Antibody side chains against a UPF0147 family protein

The target is a UPF0147 family protein from a Candidatus Woesearchaeota archaeon: MVGKKQVDQVIEFLSDLKEESGVPKNVKSKIQEIINSLHDRSDISIKINKALTNLEEIADDANMQSYTRTQIWNVISLLEKLAC

The starting Fv, with heavy (HC) and light (LC) chains each numbered sequentially: VH: QVQLQQPGAELVKPGASVKLSCKASGYTLSGYVMHWVKQRPGHGLEWIGEIDFGEGTVNYNEKIQKKATLTADKSSSTAFMQLSSLTSEDSAVYYCARSRLYSYGYVWGAGTTVTVSS VL: DILLTQSPAILSVSPGERVSFSCRASQSVFFFLHWYQQRTNGSPRLLIKYGTGLHSGIPSRFSGSGSGTDFTLSINSVESEDIANYYCQQGSLDRTTFGSGTKLEIK

The predicted pose of the binder on its target:
Amino acid sequence: MVGKKQVDQVIEFLSDLKEESGVPKNVKSKIQEIINSLHDRSDISIKINKALTNLEEIADDANMQSYTRTQIWNVISLLEKLAC
Amino acid sequence: QVQLQQPGAELVKPGASVKLSCKASGYTLSGYVMHWVKQRPGHGLEWIGEIDFGEGTVNYNEKIQKKATLTADKSSSTAFMQLSSLTSEDSAVYYCARSRLYSYGYVWGAGTTVTVSS
Amino acid sequence: DILLTQSPAILSVSPGERVSFSCRASQSVFFFLHWYQQRTNGSPRLLIKYGTGLHSGIPSRFSGSGSGTDFTLSINSVESEDIANYYCQQGSLDRTTFGSGTKLEIK
Repeated sequence: MVGKKQVDQVIEFLSDLKEESGVPKNVKSKIQEIINSLHDRSDISIKINKALTNLEEIADDANMQSYTRTQIWNVISLLEKLAC
Repeated sequence: QVQLQQPGAELVKPGASVKLSCKASGYTLSGYVMHWVKQRPGHGLEWIGEIDFGEGTVNYNEKIQKKATLTADKSSSTAFMQLSSLTSEDSAVYYCARSRLYSYGYVWGAGTTVTVSS
Repeated sequence: DILLTQSPAILSVSPGERVSFSCRASQSVFFFLHWYQQRTNGSPRLLIKYGTGLHSGIPSRFSGSGSGTDFTLSINSVESEDIANYYCQQGSLDRTTFGSGTKLEIK
């Protein structure tokens, strides 16, 4: 249903998000790793589940601003729909 | 730093065609899309279509009568919209706007005012 | 296509008042909803991206909220320079759509 186009939208969004003012260096690096995993040539379901694992790890990061945390959970919610 | 240049005005006769240009300066990268938006006097914004600078793929608004043909010249970083079979309903300001693939409207041109005069 | 319904069509407020603009989508656009300001004789200007993100250079009196189908743009203390039309726009699917717009007038 929702697939490659939605993954591309997530990649574009995450690319914008990591450049937001006040994003900690460790969070920016983790977002880049998630972007890289979504570009991977692996099966789409494998890419999504790997991205979800990494996103859930950074969603608990205490250094994250409220806006960034909210947007991370928005991405998690969207990717969970794709994984089903 | 990124700028979109559009001619200010075009006066055309009913039934004629006009080709509008939008020249991008600054960055010209794959992954960018040029949108075209119509605004009649006293009306809102109506999306006409988009062209991908990298792939050249074009998508049009299927809900309106097709009047536009979108093209691009990557070497000059210029997007074009040709409007055909013009009527008074086509008198409007036409904006170009550049975005990344799926996020919209970071940079807008000043618009070209097209007047279709009988 | 995804229909974006903006209400009201016209807002008339006094300087310093809080004002809110509504945008309702006919189906979920997740968080892919953006807000633009257009002053008389001007080009549209991006205010809020992705529902809640304040765009670079936009005054902090502007804010956005919502996700899914219901979105709100707010100005917490209206200034005379805010006289403009305000549009929501979505790009979550294959094609872009704009809301009908809300005109802000200052008394």

All structures and binding outcomes here are computational predictions, and none has been measured.

1. Q: In the starting design, our first reference, LC Tyr50 in CDR-L2 rests against target Phe13 and makes a backbone hydrogen bond with Gln71. What does LC Tyr50Lys do? A: The swap is predicted to be very damaging, and no reliable binding pose emerges. A flexible, charged chain is probably a poor substitute for a ring beside Phe13.

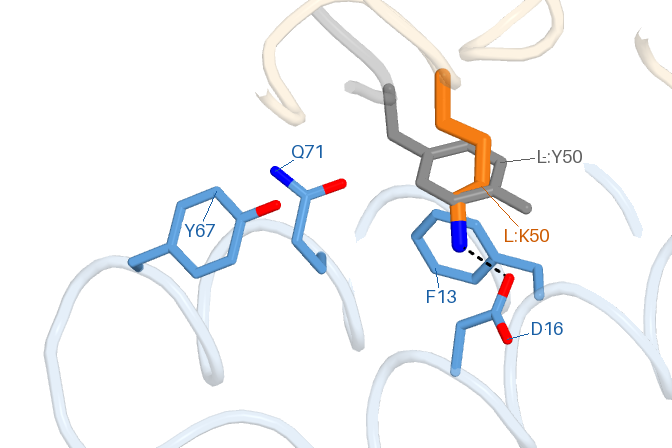
LC Tyr50Lys near target Phe13, Asp16, Tyr67 and Gln71, with the old side chain gray, the new one orange and target residues blue. Only one of the repeated predictions is pictured each time, with dashes for its possible hydrogen bonds; the text counts only contacts that most of the models share.

2. Q: HC Ser103 hydrogen-bonds to target Glu12, LC Thr52 touches Tyr67 and hydrogen-bonds to Gln71, and LC Asp94 grazes Lys5. How do HC Ser103His, LC Thr52Asn and LC Asp94Leu fare together? A: Computed binding goes down. LC Asn52 keeps the Gln71 bond but loses Tyr67, and the other new residues make no lasting contact. Losing the serine's bonds may matter, though this step cannot separate the swaps.

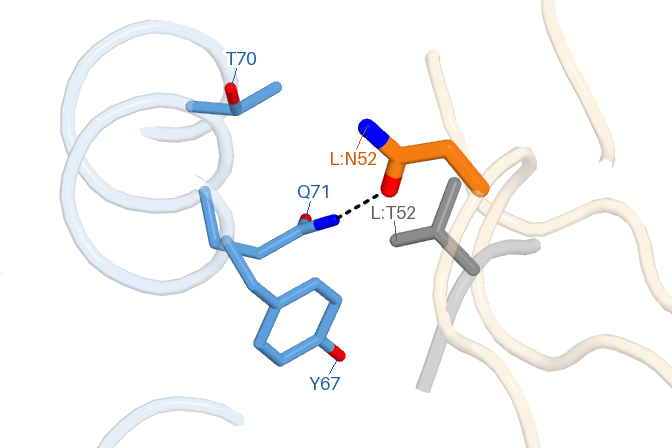
LC Thr52Asn with target Tyr67, Thr70 and Gln71.

3. Q: HC Arg100 lies against target Glu12 and forms a salt bridge with Asp16, while LC Phe31 covers Phe13, Asn74 and Val75, and LC Tyr50 also meets Phe13. What follows from HC Arg100His, LC Phe31Leu and LC Tyr50Ser? A: The trio is inferior by the score, and its placement on the target is uncertain. Two rings and a charge pair go at once, and any of these losses could contribute.

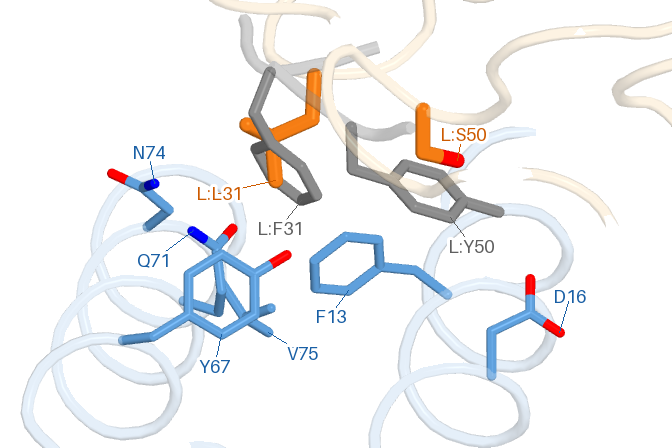
LC Phe31Leu and LC Tyr50Ser with target Phe13, Asp16, Tyr67, Gln71, Asn74 and Val75.

4. Q: LC Phe31, in CDR-L1, spans two helical stretches of the target, touching Phe13 on one and Asn74 and Val75 on the other. What happens with LC Phe31Pro alone? A: It is predicted to weaken binding greatly, leaving no dependable pose. Proline is smaller and restricts the backbone, which this loop, with its present neighbors, may not accommodate.

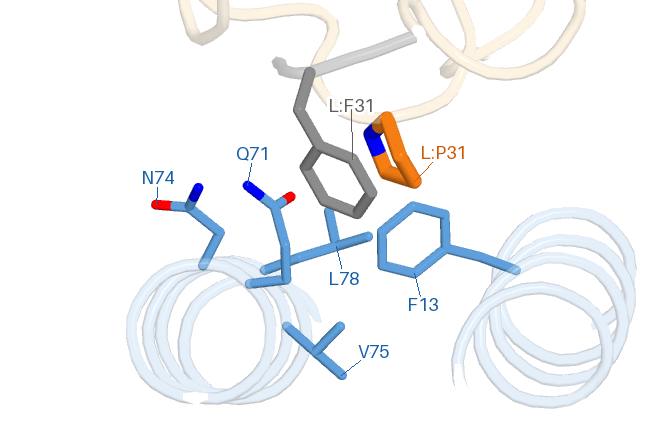
LC Phe31Pro with target Phe13, Gln71, Asn74, Val75 and Leu78.

5. Q: HC Ser103, in CDR-H3, holds target Glu12 through both a side-chain and a backbone hydrogen bond. What is the effect of HC Ser103Tyr? A: The swap is computed to be unfavorable. The ring lies against Glu12 and Asp16, but both bonds disappear. Tyrosine's hydroxyl sits much farther from the backbone, so it probably cannot reach the carboxylate as serine's does.

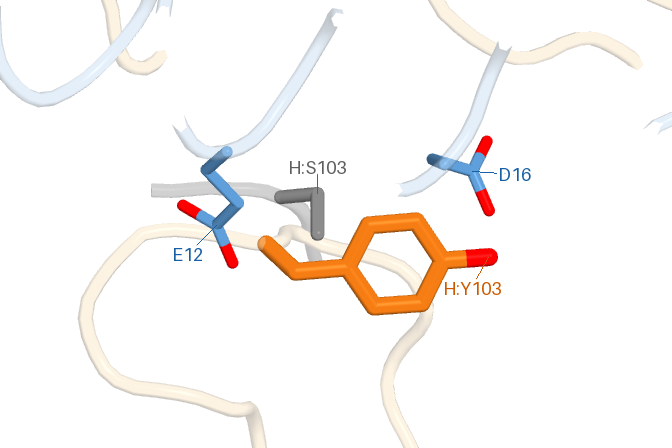
HC Ser103Tyr with target Glu12 and Asp16.

6. Q: LC Tyr50 presents its ring to target Phe13. How does an aliphatic side chain perform there, in LC Tyr50Leu? A: Computed binding falls sharply, and the model finds no convincing arrangement. Hydrophobicity alone seems insufficient, perhaps because branched leucine lacks a ring's broad, flat face.

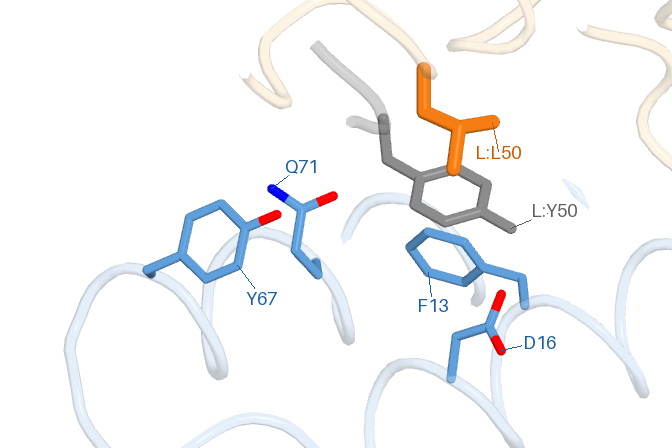
LC Tyr50Leu with target Phe13, Asp16, Tyr67 and Gln71.

7. Q: Besides touching target Phe13, LC Tyr50 has its backbone hydrogen bond with Gln71. What comes of removing the side chain with LC Tyr50Gly? A: This is far inferior by the score, again without a trustworthy pose. Glycine offers Phe13 little surface and may loosen the loop, reinforcing the inference that the ring matters.

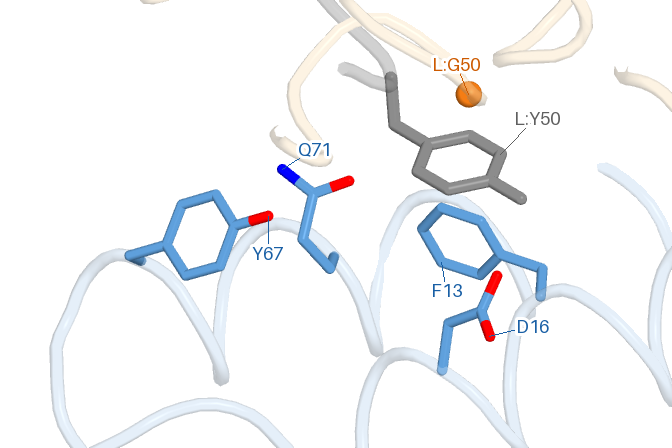
LC Tyr50Gly with target Phe13, Asp16, Tyr67 and Gln71.

8. Q: HC Tyr102 lies along target Lys5, Asp8 and Gln9, with a backbone bond to Glu12. LC Phe31 covers Phe13, Asn74 and Val75, and LC Ser92 in CDR-L3 has a backbone bond to Gln9. What do HC Tyr102Ala, LC Phe31Trp and LC Ser92Phe do together? A: They are predicted to be advantageous, and this design becomes the reference. LC Trp31 adds target Leu78 to its contacts, while LC Phe92 meets Gln6, Gln9 and Leu78 and gains a backbone bond to Gln6. HC Ala102 only brushes the target, and LC Thr52 loses its Gln71 bond, but HC Glu55 gains a salt bridge to Lys4. Burying more of Leu78 may help, although no swap can be credited individually.

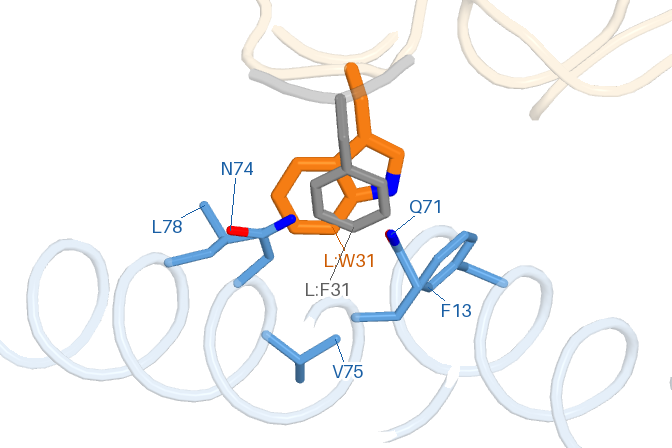
LC Phe31Trp with target Phe13, Gln71, Asn74, Val75 and Leu78.

9. Q: HC Leu101, in CDR-H3, now sits against target Asp8, Ile11 and Glu12. What does the shorter side chain of HC Leu101Val bring? A: Computed binding goes up, and the reference takes on the valine. It touches Asp8, Gln9 and Glu12. Meanwhile LC Tyr50 trades its Asp16 contact and a bond to the Phe13 backbone for hydrogen bonds to Glu12 and the Gln9 backbone. The compact residue may let both chains settle better against this helix.

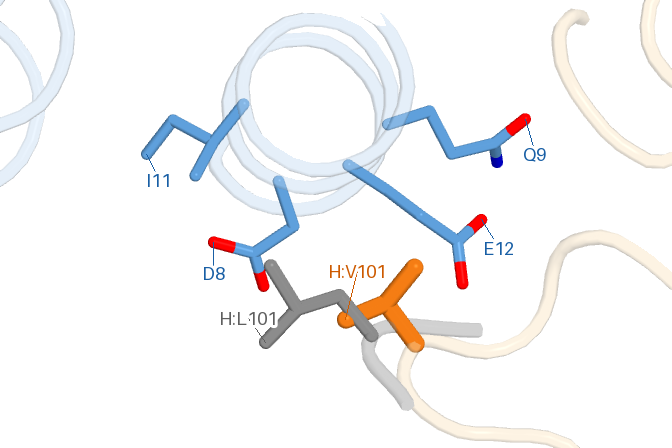
HC Leu101Val with target Asp8, Gln9, Ile11 and Glu12.

10. Q: In this reference, HC Ser103 touches target Gln9 and hydrogen-bonds to Glu12. How does HC Ser103Ile compare? A: It is predicted to be severely damaging. Isoleucine contacts only Lys5, and both LC Tyr50 and LC Phe92 lose their hold on Gln9. With no hydroxyl and more bulk, it probably both forfeits the Glu12 bond and disturbs its neighbors.

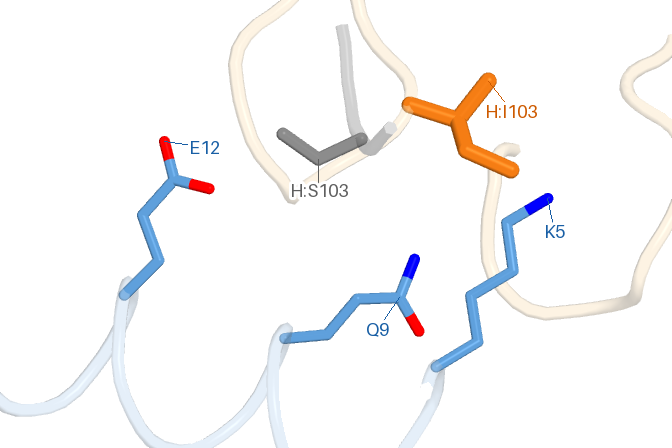
HC Ser103Ile with target Lys5, Gln9 and Glu12.

11. Q: LC Phe30, next to the tryptophan in CDR-L1, leans on target Leu78 and Lys81. What is the result of LC Phe30Gly? A: Predicted binding weakens markedly. Glycine makes no persistent contact, and nothing is gained elsewhere. In this loop the ring probably helps by covering leucine and the hydrocarbon stem of lysine.

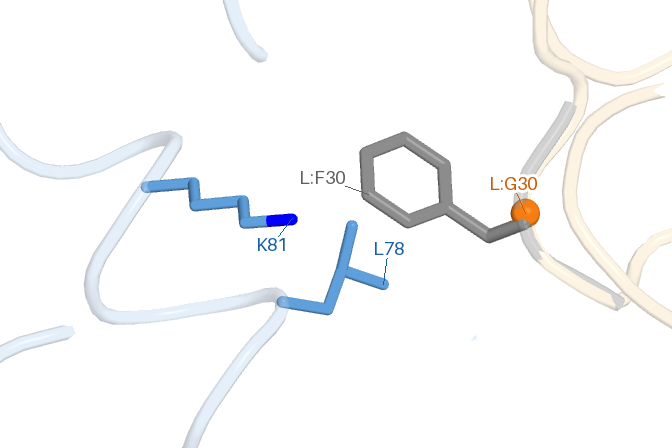
LC Phe30Gly with target Leu78 and Lys81.

12. Q: HC Thr57, in CDR-H2, has no regular contact with the target. Does adding a negative charge through HC Thr57Glu matter? A: The swap is predicted to be tolerated, with essentially no change, and the reference stays. HC Ala102 picks up a backbone bond to target Gln9, but the glutamate itself finds no partner, which likely explains its neutrality.

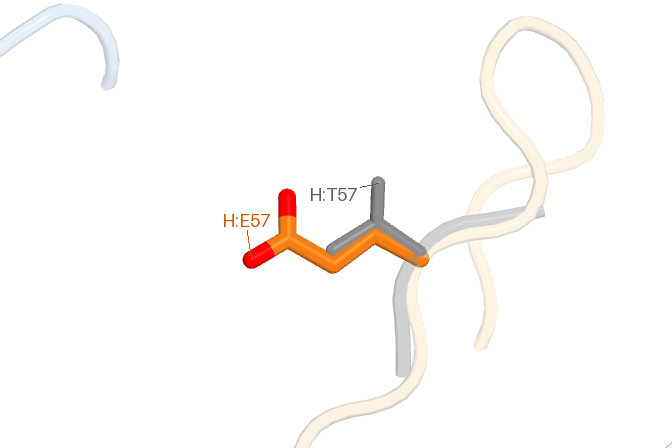
HC Thr57Glu, with no target residue near enough to draw.

13. Q: HC Val101 touches target Asp8, Gln9 and Glu12, LC Trp31 covers Phe13, Asn74, Val75 and Leu78, and LC Asp94 has a backbone bond to Lys5. What about HC Val101His, LC Trp31Gln and LC Asp94Trp? A: The set is computed to be highly unfavorable, and no credible pose remains. Polar glutamine may suit the largely hydrophobic patch poorly, or the two enlarged side chains may crowd the helix.

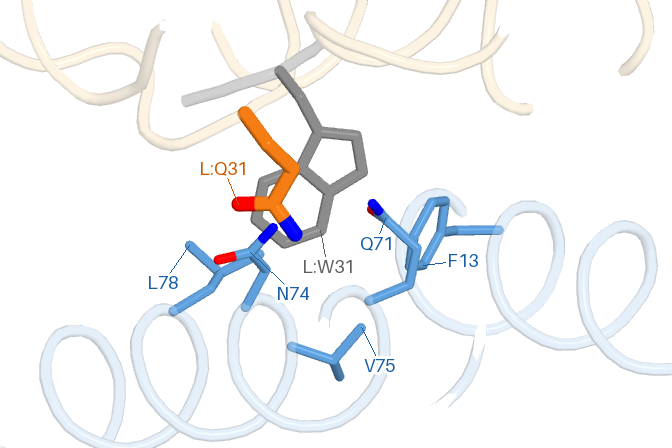
LC Trp31Gln with target Phe13, Gln71, Asn74, Val75 and Leu78.

14. Q: HC Arg100 now only skims target Glu12, HC Ser103 hydrogen-bonds to it, and LC Phe32 lies against Gln9 and Leu78. Where do HC Arg100Ser, HC Ser103Leu and LC Phe32His lead? A: Computed binding drops steeply, with the pose unresolved. This agrees with the earlier replacements of HC Ser103, though a more polar ring beside target Leu78, or the missing arginine, could also be responsible.

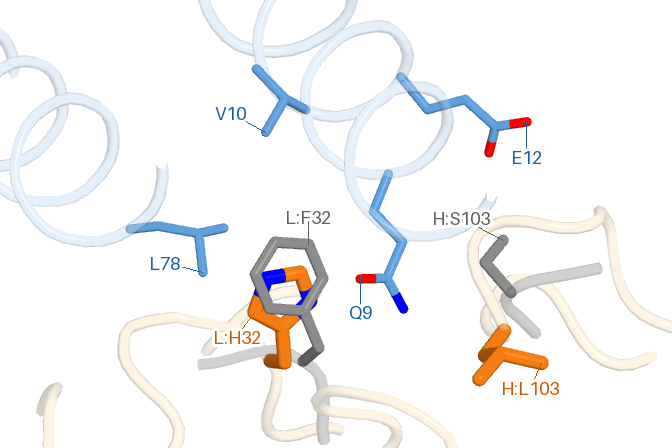
LC Phe32His and HC Ser103Leu with target Gln9, Val10, Glu12 and Leu78.

15. Q: HC Tyr104 touches target Glu12, LC Trp31 spans the patch from Phe13 to Leu78, and LC Arg95 grazes Lys5. How do HC Tyr104Phe, LC Trp31Pro and LC Arg95Thr turn out? A: They are predicted to weaken binding. The antibody shifts, LC Pro31 retains only Phe13, and the other new residues lose steady contact. LC Phe92 reaches target Val10 and Leu82, but LC Phe30 leaves Leu78 and Lys81, so the gains apparently do not repay the losses.

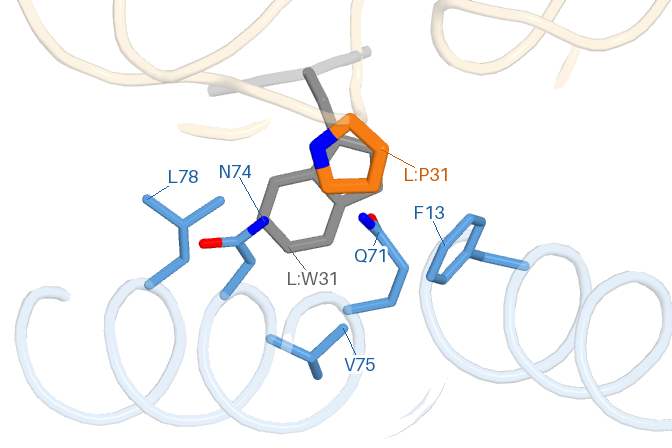
LC Trp31Pro with target Phe13, Gln71, Asn74, Val75 and Leu78.

16. Q: LC Tyr50 rests on target Glu12 and Phe13 and hydrogen-bonds to Glu12 and the Gln9 backbone. LC Thr52 brushes Tyr67, and LC Thr96 has no stable contact. What do LC Tyr50Phe, LC Thr52His and LC Thr96Val change? A: The design is about level by the score, and the reference is kept. LC Phe50 preserves the packing without those hydrogen bonds, while the other two make no sustained contact. This suggests that the ring matters more than its hydroxyl.

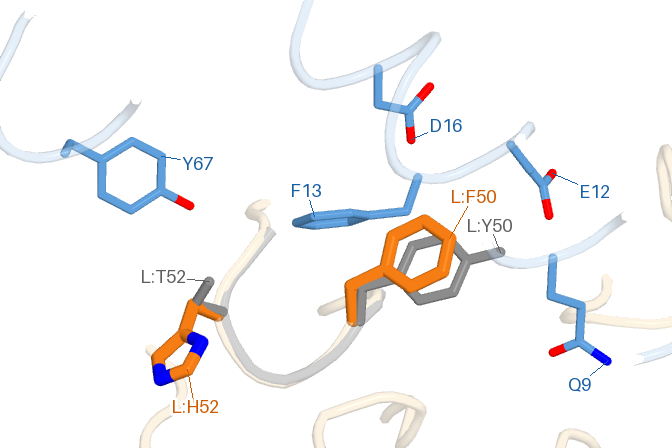
LC Tyr50Phe and LC Thr52His with target Gln9, Glu12, Phe13, Asp16 and Tyr67.

17. Q: LC Phe30 touches target Leu78 and Lys81, LC Trp31 covers Phe13, Asn74, Val75 and Leu78, and LC Thr52 just reaches Tyr67. What results from LC Phe30Gly, LC Trp31Pro and LC Thr52Met? A: The combination is predicted to strengthen binding and becomes the reference. LC Met52 extends over target Tyr67, Thr70 and Gln71. LC Gly30 makes only glancing contact, but LC Pro31 meets Phe13, Asn74 and Val75, and LC Phe32 gains Phe13 and Val75. The glycine and proline each fared badly alone in earlier steps. Here glycine's flexibility may accommodate proline, or methionine may outweigh their cost; the step cannot tell us which.

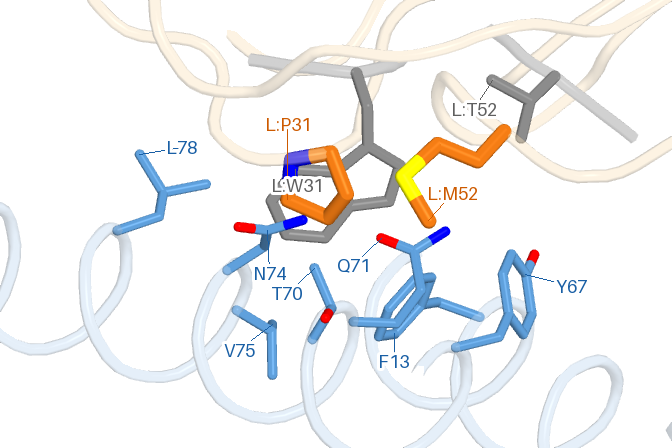
LC Trp31Pro and LC Thr52Met with target Phe13, Tyr67, Thr70, Gln71, Asn74, Val75 and Leu78.

This last reference is the best design overall, far superior to the start by the score and with a confidently predicted interface. It carries HC Leu101Val and Tyr102Ala, with LC Phe30Gly, Phe31Pro, Thr52Met and Ser92Phe: VH: QVQLQQPGAELVKPGASVKLSCKASGYTLSGYVMHWVKQRPGHGLEWIGEIDFGEGTVNYNEKIQKKATLTADKSSSTAFMQLSSLTSEDSAVYYCARSRVASYGYVWGAGTTVTVSS VL: DILLTQSPAILSVSPGERVSFSCRASQSVGPFLHWYQQRTNGSPRLLIKYGMGLHSGIPSRFSGSGSGTDFTLSINSVESEDIANYYCQQGFLDRTTFGSGTKLEIK

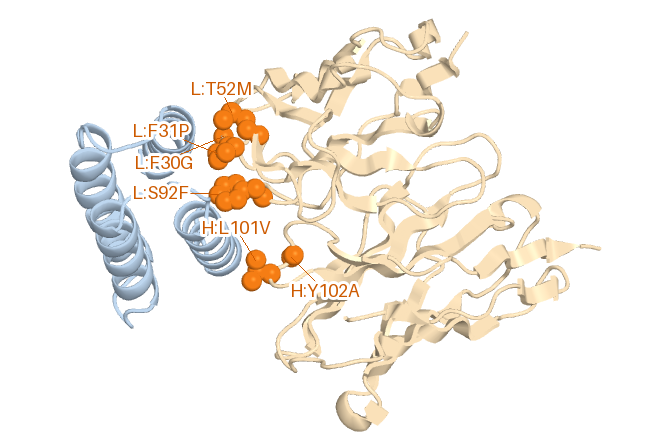
The final complex, with the target pale blue, the binder pale orange and side chains that differ from the start as orange spheres.

The predictions favor a binder that covers the target's hydrophobic surface around Val10, Phe13, Val75 and Leu78. That means an aromatic ring at LC 50, nonpolar packing at LC 31, and phenylalanines at LC 32 and LC 92, with LC Met52 extending the coverage to target Tyr67. Support for the last three comes only from combined swaps.

Along the target's polar stretch from Asp8 to Glu12, the predictions favor compact residues: valine at HC 101 and, especially, serine at HC 103 to hydrogen-bond with Glu12. The final model also has backbone bonds from HC Ala102 and CDR-L3 to target Lys5, Gln6 and Gln9, and salt bridges from HC Glu55 to target Lys4 and LC Lys49 to target Asp16.

They argue against non-aromatic residues at LC 50, larger side chains at HC 103, and introducing LC Gly30 or LC Pro31 alone. Those two are favored only together and alongside LC Met52, so that loop is best judged as a whole.